A tryptophan set in a strand, with a valine and a phenylalanine nearby and acidic residues around them, marked the binding site on this DUF2917 domain-containing protein from Burkholderiales. Nothing was tested at the bench: every structure and every effect on binding was predicted by a model.

Target sequence: MSQRHQSSEALPPAQWHLARGQTLHRVAPQARVLRVRQGALWATRDARVGQAPSDDLVLGPGAELWLARGEGVVLEAFEPSAFEWLEPAR

Starting binder, an 80-residue minibinder: SPVFSTSEKVAILQSLRDKIRELKRYVLKNGLSAEEFLRMFRELMEDFFKTTPMNPEIAELVNHLGEKRKERFVRRLENQ

The two are predicted to dock like this:
């Protein structure tokens, strides 16, 4: 279970943390943008039924990964990492 | 052993990711077996270690992610 920190500033996203080698699986409840603030993540989208296997991604600081509602992703941290789940811009 | 910044680690791991992806695409396009993939994957990894600057941390990450991607793709090939 990843560590979660919440800020009290006006509508800032909660910041998530993974230690080196920790994993997290999340299914987006609504469209979201994963944004890496620090560290480096290995991201693999869940395979969908009848779809080709998911590509994996290497995400460094400032990188973004877009998830539609219902899309899942597995994250693994290469080093201590901080990231956020943002609402997409319109 | 050299010390790598986060951006240097990301670049190395992105290069590995890209090489593995291209190998998987080649295997699927040409209908190669899991055994043929494993031979080519071994050669890819040997060449990657030979040609990429390493320290113990990077070597461990490269092995770990290589093994995870290899195992997943072999299962896909065996389930076809």
């Amino acid at each position: 279970m990843s560590q979660r920190h919440q800020s009290s500033e006006a509508l800032p996203p909660a910041q998530w943390h993974l230690a080196r080698g920790q994993t997290l699986h999340r299914v987006a409840p609504q469209a979201r943008v994963l944004r890496v603030r620090q560290g480096a993540l290995w991201a693999t989208r869940d395979a969908r039924v009848g779809q080709a296997p998911s590509d994996d991604l290497v995400l460094g600081p400032g990188a973004e990964l877009w998830l539609a509602r219902g899309e899942g992703v597995v994250l693994e941290a290469f080093e201590p990492s901080a990231f956020e789940w943002l609402e997409p811009a319109r | 052993s050299p010390v790598f910044s986060t951006s240097e680690k990301v670049a190395i791991l992105q290069s590995l990711r890209d090489k593995i992806r291209e190998l998987k695409r080649y295997v699927l396009k040409n209908g190669l077996s899991a055994e043929e993939f494993l031979r080519m994957f071994r050669e890819l990894m040997e060449d990657f270690f030979k040609t990429t600057p390493m320290n113990p941390e990077i070597a461990e990450l490269v092995n770990h992610l290589g093994e995870k991607r290899k195992e997943r793709f072999v299962r896909r090939l065996e389930n076809q």

The binder met the site with helices 1 and 3. Each design was built from the best one so far, called the reference, and compared with it. Replacements always refer to binder residues.

## Design 1: position 76

What Arg76→Trp did, basically, was leave predicted binding as it was. The arginine, on helix 3, had rested against target Pro53. Tryptophan covered both Ala52 and Pro53 in that loop and hydrogen-bonded to the backbone of Gln51. A flat ring suits a proline surface, but the added contacts brought no clear gain, and the start remained the reference.

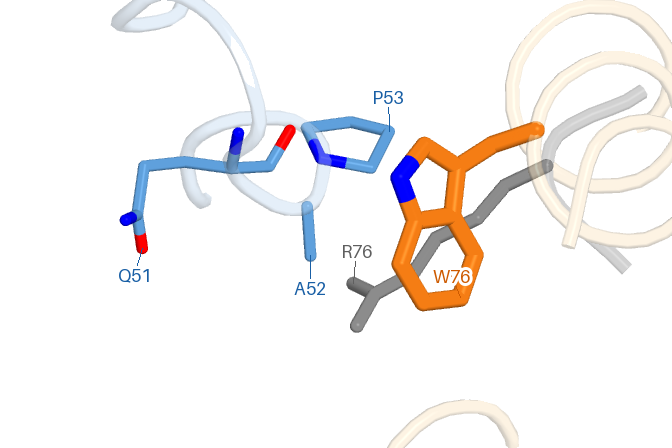
Arg76→Trp beside target Gln51, Ala52 and Pro53, with the old side chain gray, the new one orange and target residues blue. The close-ups each come from a single predicted structure, whose polar contacts are dashed; only those that persist from model to model count as bonds in the text.

## Design 2: positions 6 and 10

Here Thr6→Arg + Val10→Asp lowered predicted binding sharply, and the binder could not be placed reliably. On helix 1, Thr6 had fitted against target Gly39 and Pro61 and hydrogen-bonded to Glu79, while Val10 lay over Val58 and Gly60. Arginine may have been too bulky, or aspartate too polar for that spot.

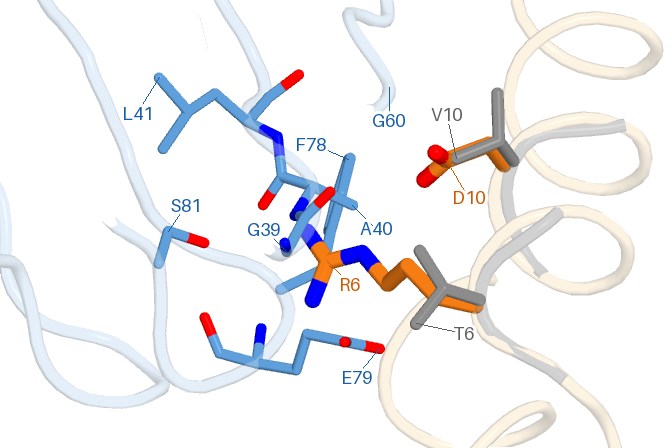
Thr6→Arg + Val10→Asp, overlaid on the reference pose, near target Gly39, Gly60 and Glu79.

## Design 3: positions 65 and 68

Predicted binding after Leu65→Ile + Lys68→Val was worse than that of the reference. On helix 3, isoleucine kept the leucine's contact with target Trp42 and added Phe78. Valine gave up the lysine's salt bridge to target Glu76 and found no lasting partner. That loss was a plausible cause, though the branched isoleucine may also have suited the helix less well.

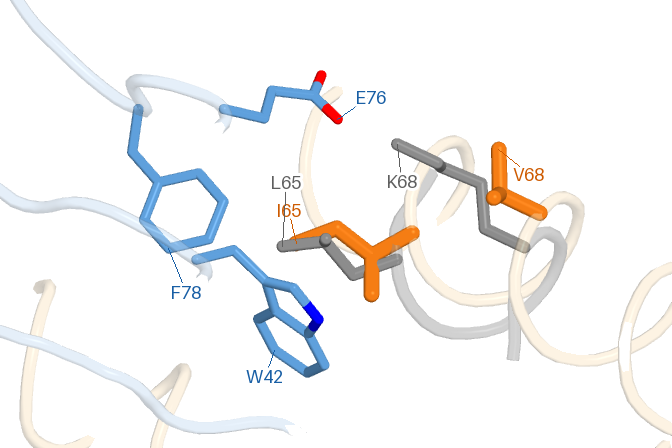
Leu65→Ile + Lys68→Val near target Trp42, Glu76 and Phe78.

## Design 4: positions 17 and 76

Set against the reference, Arg17→Lys + Arg76→Glu computed as strongly negative for binding. Arg17, on helix 1, had lain against target Trp42 and Asp56 and hydrogen-bonded to the Asp56 backbone. Lysine ran along Asp56, Leu57 and Val58 without that bond or the tryptophan contact, so keeping the charge did not keep the interactions. The binder's new Glu76 still touched target Pro53, but brought negative charge toward an acidic site.

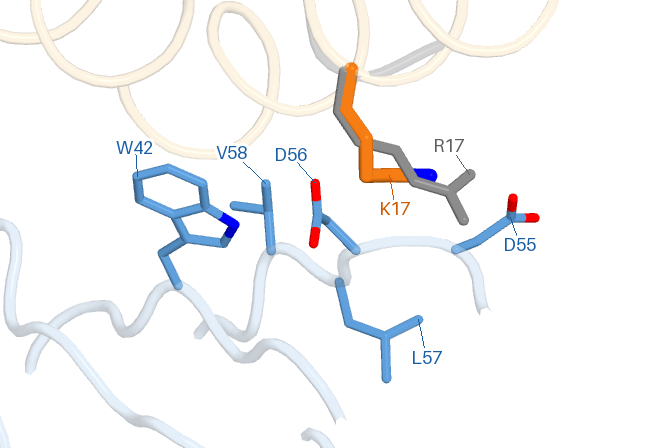
Arg17→Lys near target Trp42, Asp56, Leu57 and Val58.

## Design 5: positions 10 and 69

Val10→Leu + Arg69→Leu greatly weakened predicted binding and left no dependable model of the complex. Val10 had sat close to target Val58 and Gly60, where a longer side chain may not have fitted. Arg69, on helix 3, had reached target Trp42 and Asp56, and leucine offered less reach and no charge. Either replacement could have been responsible.

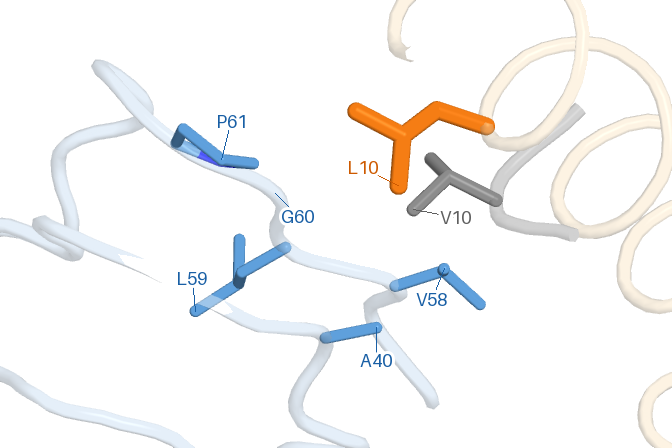
Val10→Leu near target Val58, Gly60 and Pro61.

## Design 6: positions 6 and 61

What Thr6→Val + Leu61→Phe did was cut predicted binding steeply. Valine, similar in shape to threonine but lacking its hydroxyl, kept only the contact with target Pro61 and lost the hydrogen bond to Glu79. On helix 3, phenylalanine spread beyond the leucine's partner, target Phe78, onto Glu76 and Ala77. The missing bond or crowding by the ring could explain the drop.

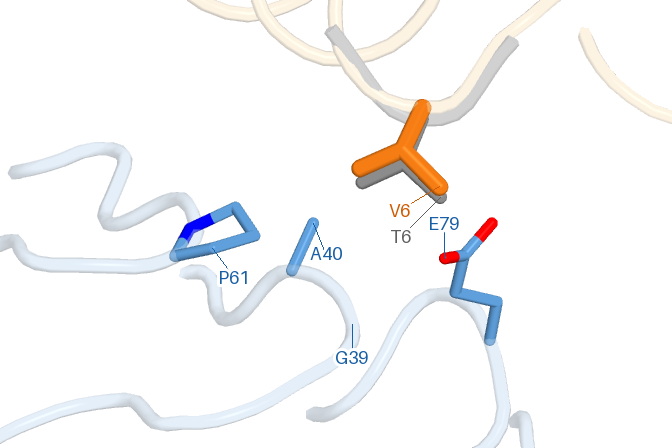
Thr6→Val near target Gly39, Pro61 and Glu79.

## Design 7: positions 9 and 17

Here Lys9→Ser + Arg17→Gln lowered predicted binding severely, with no trustworthy placement of the binder. Lys9 had formed a salt bridge with target Glu79, and Arg17 had engaged Trp42 and Asp56. Both replacements were shorter and neutral, so helix 1 probably lost both reach and attraction to the acidic surface.

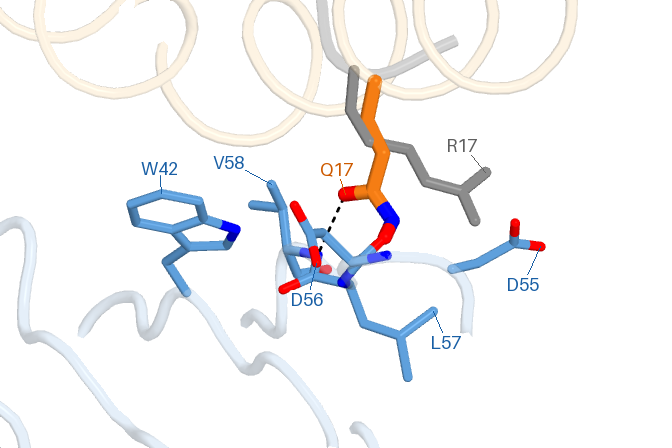
Arg17→Gln near target Trp42, Asp55, Asp56 and Val58.

## Design 8: positions 17 and 24

Modelled binding after Arg17→Lys + Lys24→His was far worse than that of the reference, and the binder's position was uncertain. Lys24, farther along helix 1, had only grazed target Asp56. Lysine at 17 had now appeared in two poor designs with different partners, which suggested that arginine's flat, hydrogen-bonding head mattered beyond its charge.

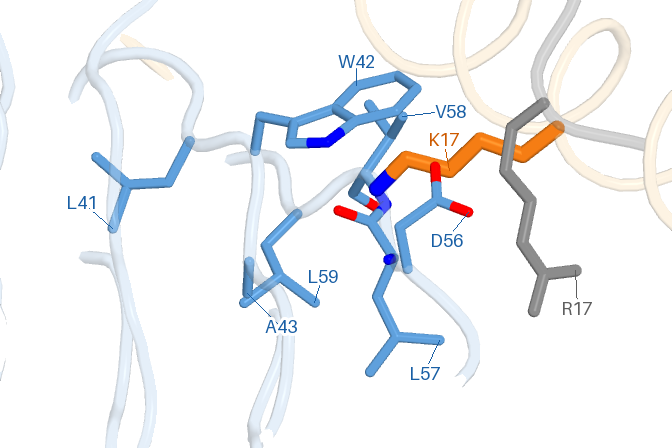
Arg17→Lys, overlaid on the reference pose, near target Trp42, Asp56 and Val58.

## Design 9: position 41

Compared with the reference, Phe41→His came out positive for computed binding. Neither side chain at this helix 2 position made lasting contact with the target, so the contacts did not explain the gain. An indirect effect on the binder's own helices was possible. His41 was carried forward in the new reference.

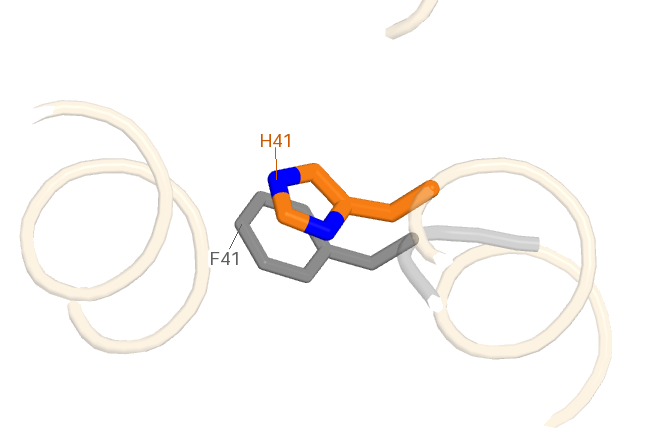
Phe41→His, with no target residue close enough to be drawn.

## Design 10: positions 13 and 17

Leu13→Pro + Arg17→Asp weakened predicted binding drastically, and no credible bound arrangement emerged. Leu13 had rested against target Val58 and Phe78, and proline there would be expected to disrupt helix 1. Aspartate put a negative charge where arginine had hydrogen-bonded to the backbone of target Asp56.

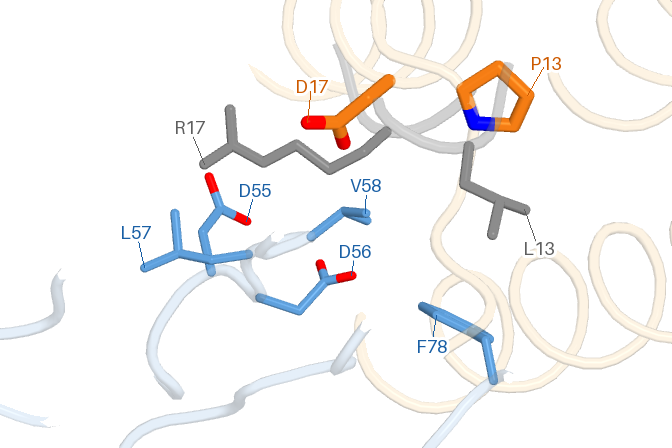
Arg17→Asp + Leu13→Pro, overlaid on the reference pose, near target Asp56, Val58 and Phe78.

## Design 11: positions 13 and 72

What Leu13→Phe + Arg72→Lys did was reduce predicted binding by a wide margin. Phenylalanine touched the same target residues as leucine, Val58 and Phe78, but the neighboring binder Gln14 lost its hydrogen bond to the Val58 backbone. Position 72, on helix 3, only brushed the target before and after. The larger ring may have nudged helix 1 out of place.

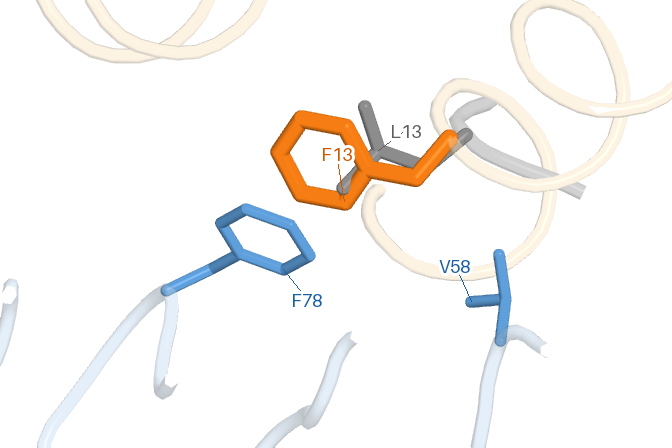
Leu13→Phe against target Val58 and Phe78.

## Design 12: positions 17 and 76

Here Arg17→Glu + Arg76→Trp lowered predicted binding. Glutamate kept a hydrogen bond to the backbone of target Asp56 but brought like charges together. Tryptophan again covered the target loop from Gln51 to Pro53 and bonded to its backbone. Since Trp76 alone had been neutral in the starting design, repulsion at 17 was the likelier cause.

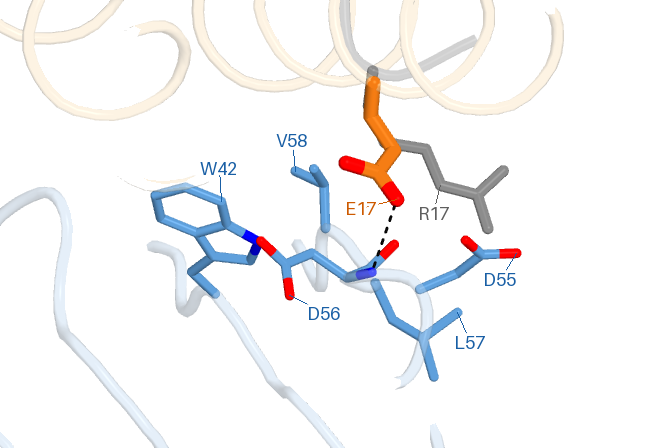
Arg17→Glu near target Trp42, Asp55 and Asp56.

## Design 13: positions 14 and 72

Predicted binding after Gln14→Asn + Arg72→Leu fell below that of the reference. On helix 1, asparagine preserved the glutamine's contact with target Val58, including the backbone hydrogen bond. Leucine lost the arginine's light contacts around target Trp42 and Asp56. The contacts gave little explanation, though removing positive charge near Asp56 may have counted.

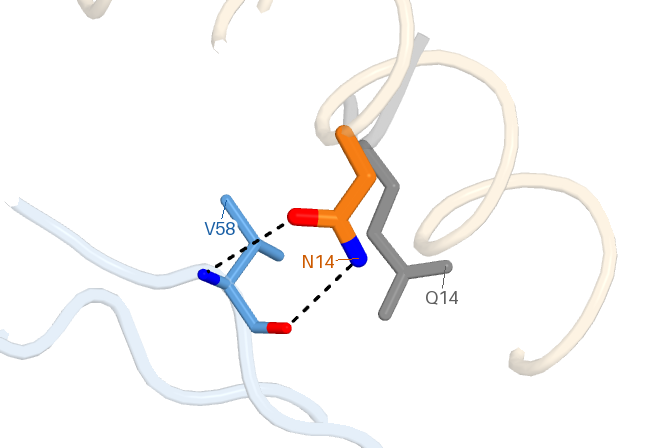
Gln14→Asn beside target Val58.

## Design 14: positions 58 and 65

Against the reference, Ile58→Leu + Leu65→Met computed as positive for binding. Binder position 58, on helix 3, had no steady hold on the target in either form. Met65 kept the contact with target Trp42 and extended to Val58, while binder Arg72 gained a hydrogen bond to the Ser54 backbone. Flexible, unbranched methionine plausibly filled the hydrophobic patch better, although its share of the gain was not isolated. Both replacements entered the reference.

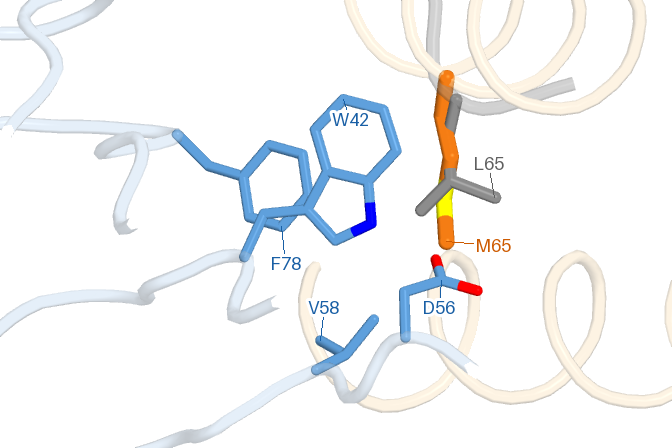
Leu65→Met near target Trp42, Val58 and Phe78.

## Design 15: positions 57 and 68

Glu57→Arg + Lys68→Leu heavily weakened predicted binding and left the binder without a reliable placement. Glu57, on helix 3, had skimmed target Arg20, so the replacement risked setting two positive charges together. Lys68 lay against target Trp42 in this reference. As with valine earlier, a shorter hydrophobic residue at 68 accompanied a loss, hinting that lysine's length or charge was useful.

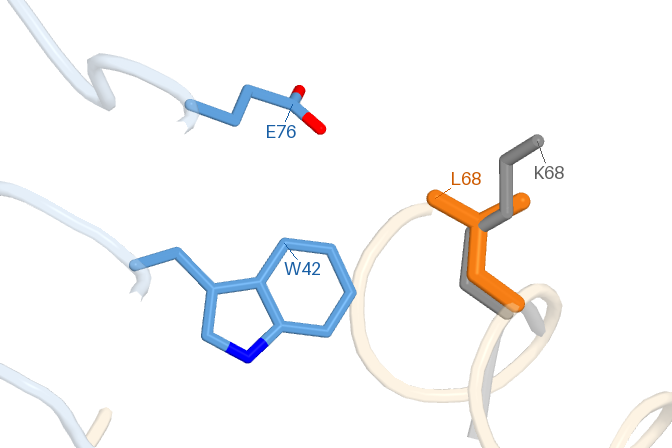
Lys68→Leu, overlaid on the reference pose, near target Trp42 and Glu76.

## Design 16: positions 69 and 76

What Arg69→Met + Arg76→Trp did was boost predicted binding. Methionine still touched target Asp56 but gave up the arginine's salt bridge to it and its contact with Trp42. Binder Lys24 and Arg72 formed salt bridges to Asp56 instead, at the cost of their bonds to Asp55 and Ser54, and Met65 reached target Phe78.

Trp76 lay along target Gln51, Ala52 and Pro53 and hydrogen-bonded to the Gln51 backbone, where arginine had made only glancing contact. Because it had been neutral alone, the gain may have come from Met69, the pairing or the changed background. Both replacements were kept.

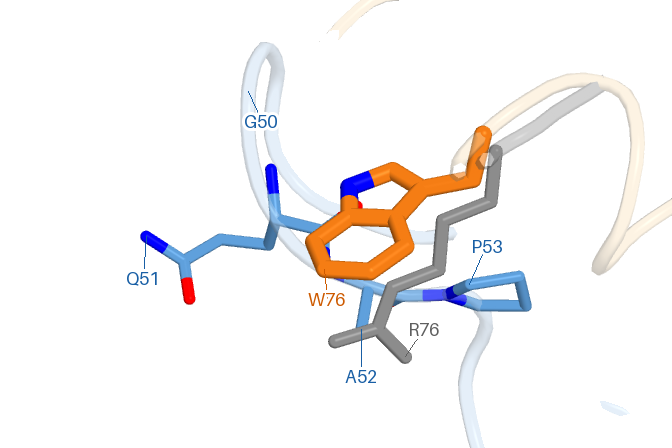
Arg76→Trp near target Gly50, Gln51, Ala52 and Pro53.

## Design 17: positions 65 and 76

Here Met65→Val + Trp76→Glu lowered predicted binding. Valine still touched target Trp42 and Phe78 but no longer reached Val58. Glutamate kept the contact with target Pro53 and hydrogen-bonded to the side chain and backbone of Ser54, while leaving Gln51 and Ala52. The new polar bonds apparently did not make up for the lost coverage, and the reference stood.

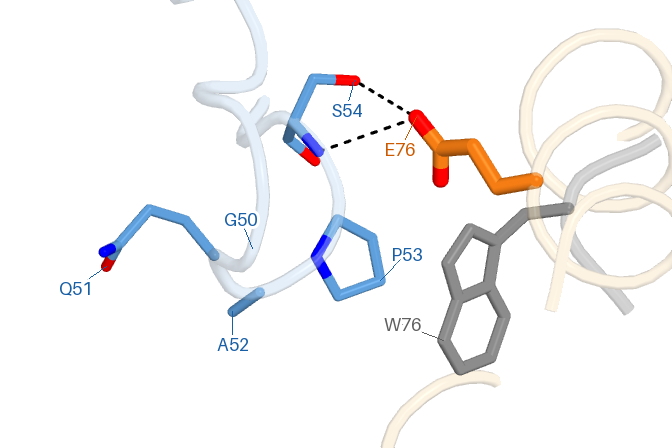
Trp76→Glu near target Gln51, Ala52, Pro53 and Ser54.

## What the target favored

Design 16 was the best overall, carrying Phe41→His + Ile58→Leu + Leu65→Met + Arg69→Met + Arg76→Trp. Its interface was modelled with confidence, and its predicted binding was far better than that of the start.

Final sequence: SPVFSTSEKVAILQSLRDKIRELKRYVLKNGLSAEEFLRMHRELMEDFFKTTPMNPELAELVNHMGEKMKERFVRWLENQ

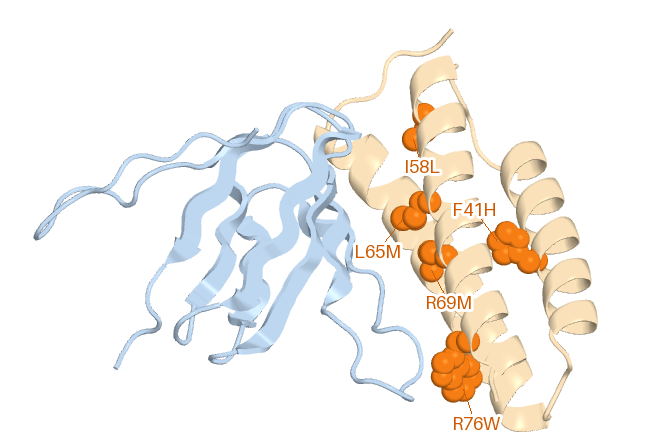
The final complex, with the target pale blue, the binder pale orange and the side chains that differ from the start shown as orange spheres.

At the center, the predictions favored moderately sized hydrophobic side chains over target Trp42, Val58 and Phe78: leucine at binder positions 13 and 61, and methionine at 65. Helix 1 did best with the compact Thr6 bonded to target Glu79, Val10 against Gly60, and Gln14 and Arg17 bonded to the backbone at Val58 and Asp56.

Around that center, they favored complementary charges. Binder Lys9 paired with target Glu79, Arg21 with Asp55, Lys24 and Arg72 with Asp56, and Glu60 with Arg20. Binder His64 bonded to target Glu76 and joined Lys68 against Trp42. Methionine at 69 and tryptophan at 76 were favored as a pair, while His41 helped without a steady target contact.

The predictions argued against replacing Arg17, even with lysine. They also disfavored aromatic rings at 13 or 61, proline in helix 1, branched substitutes for Met65, hydrophobic substitutes for Lys68, and acidic residues at 10, 17 or 76. All of these warnings came from paired replacements, so the blame on any single residue remained an inference.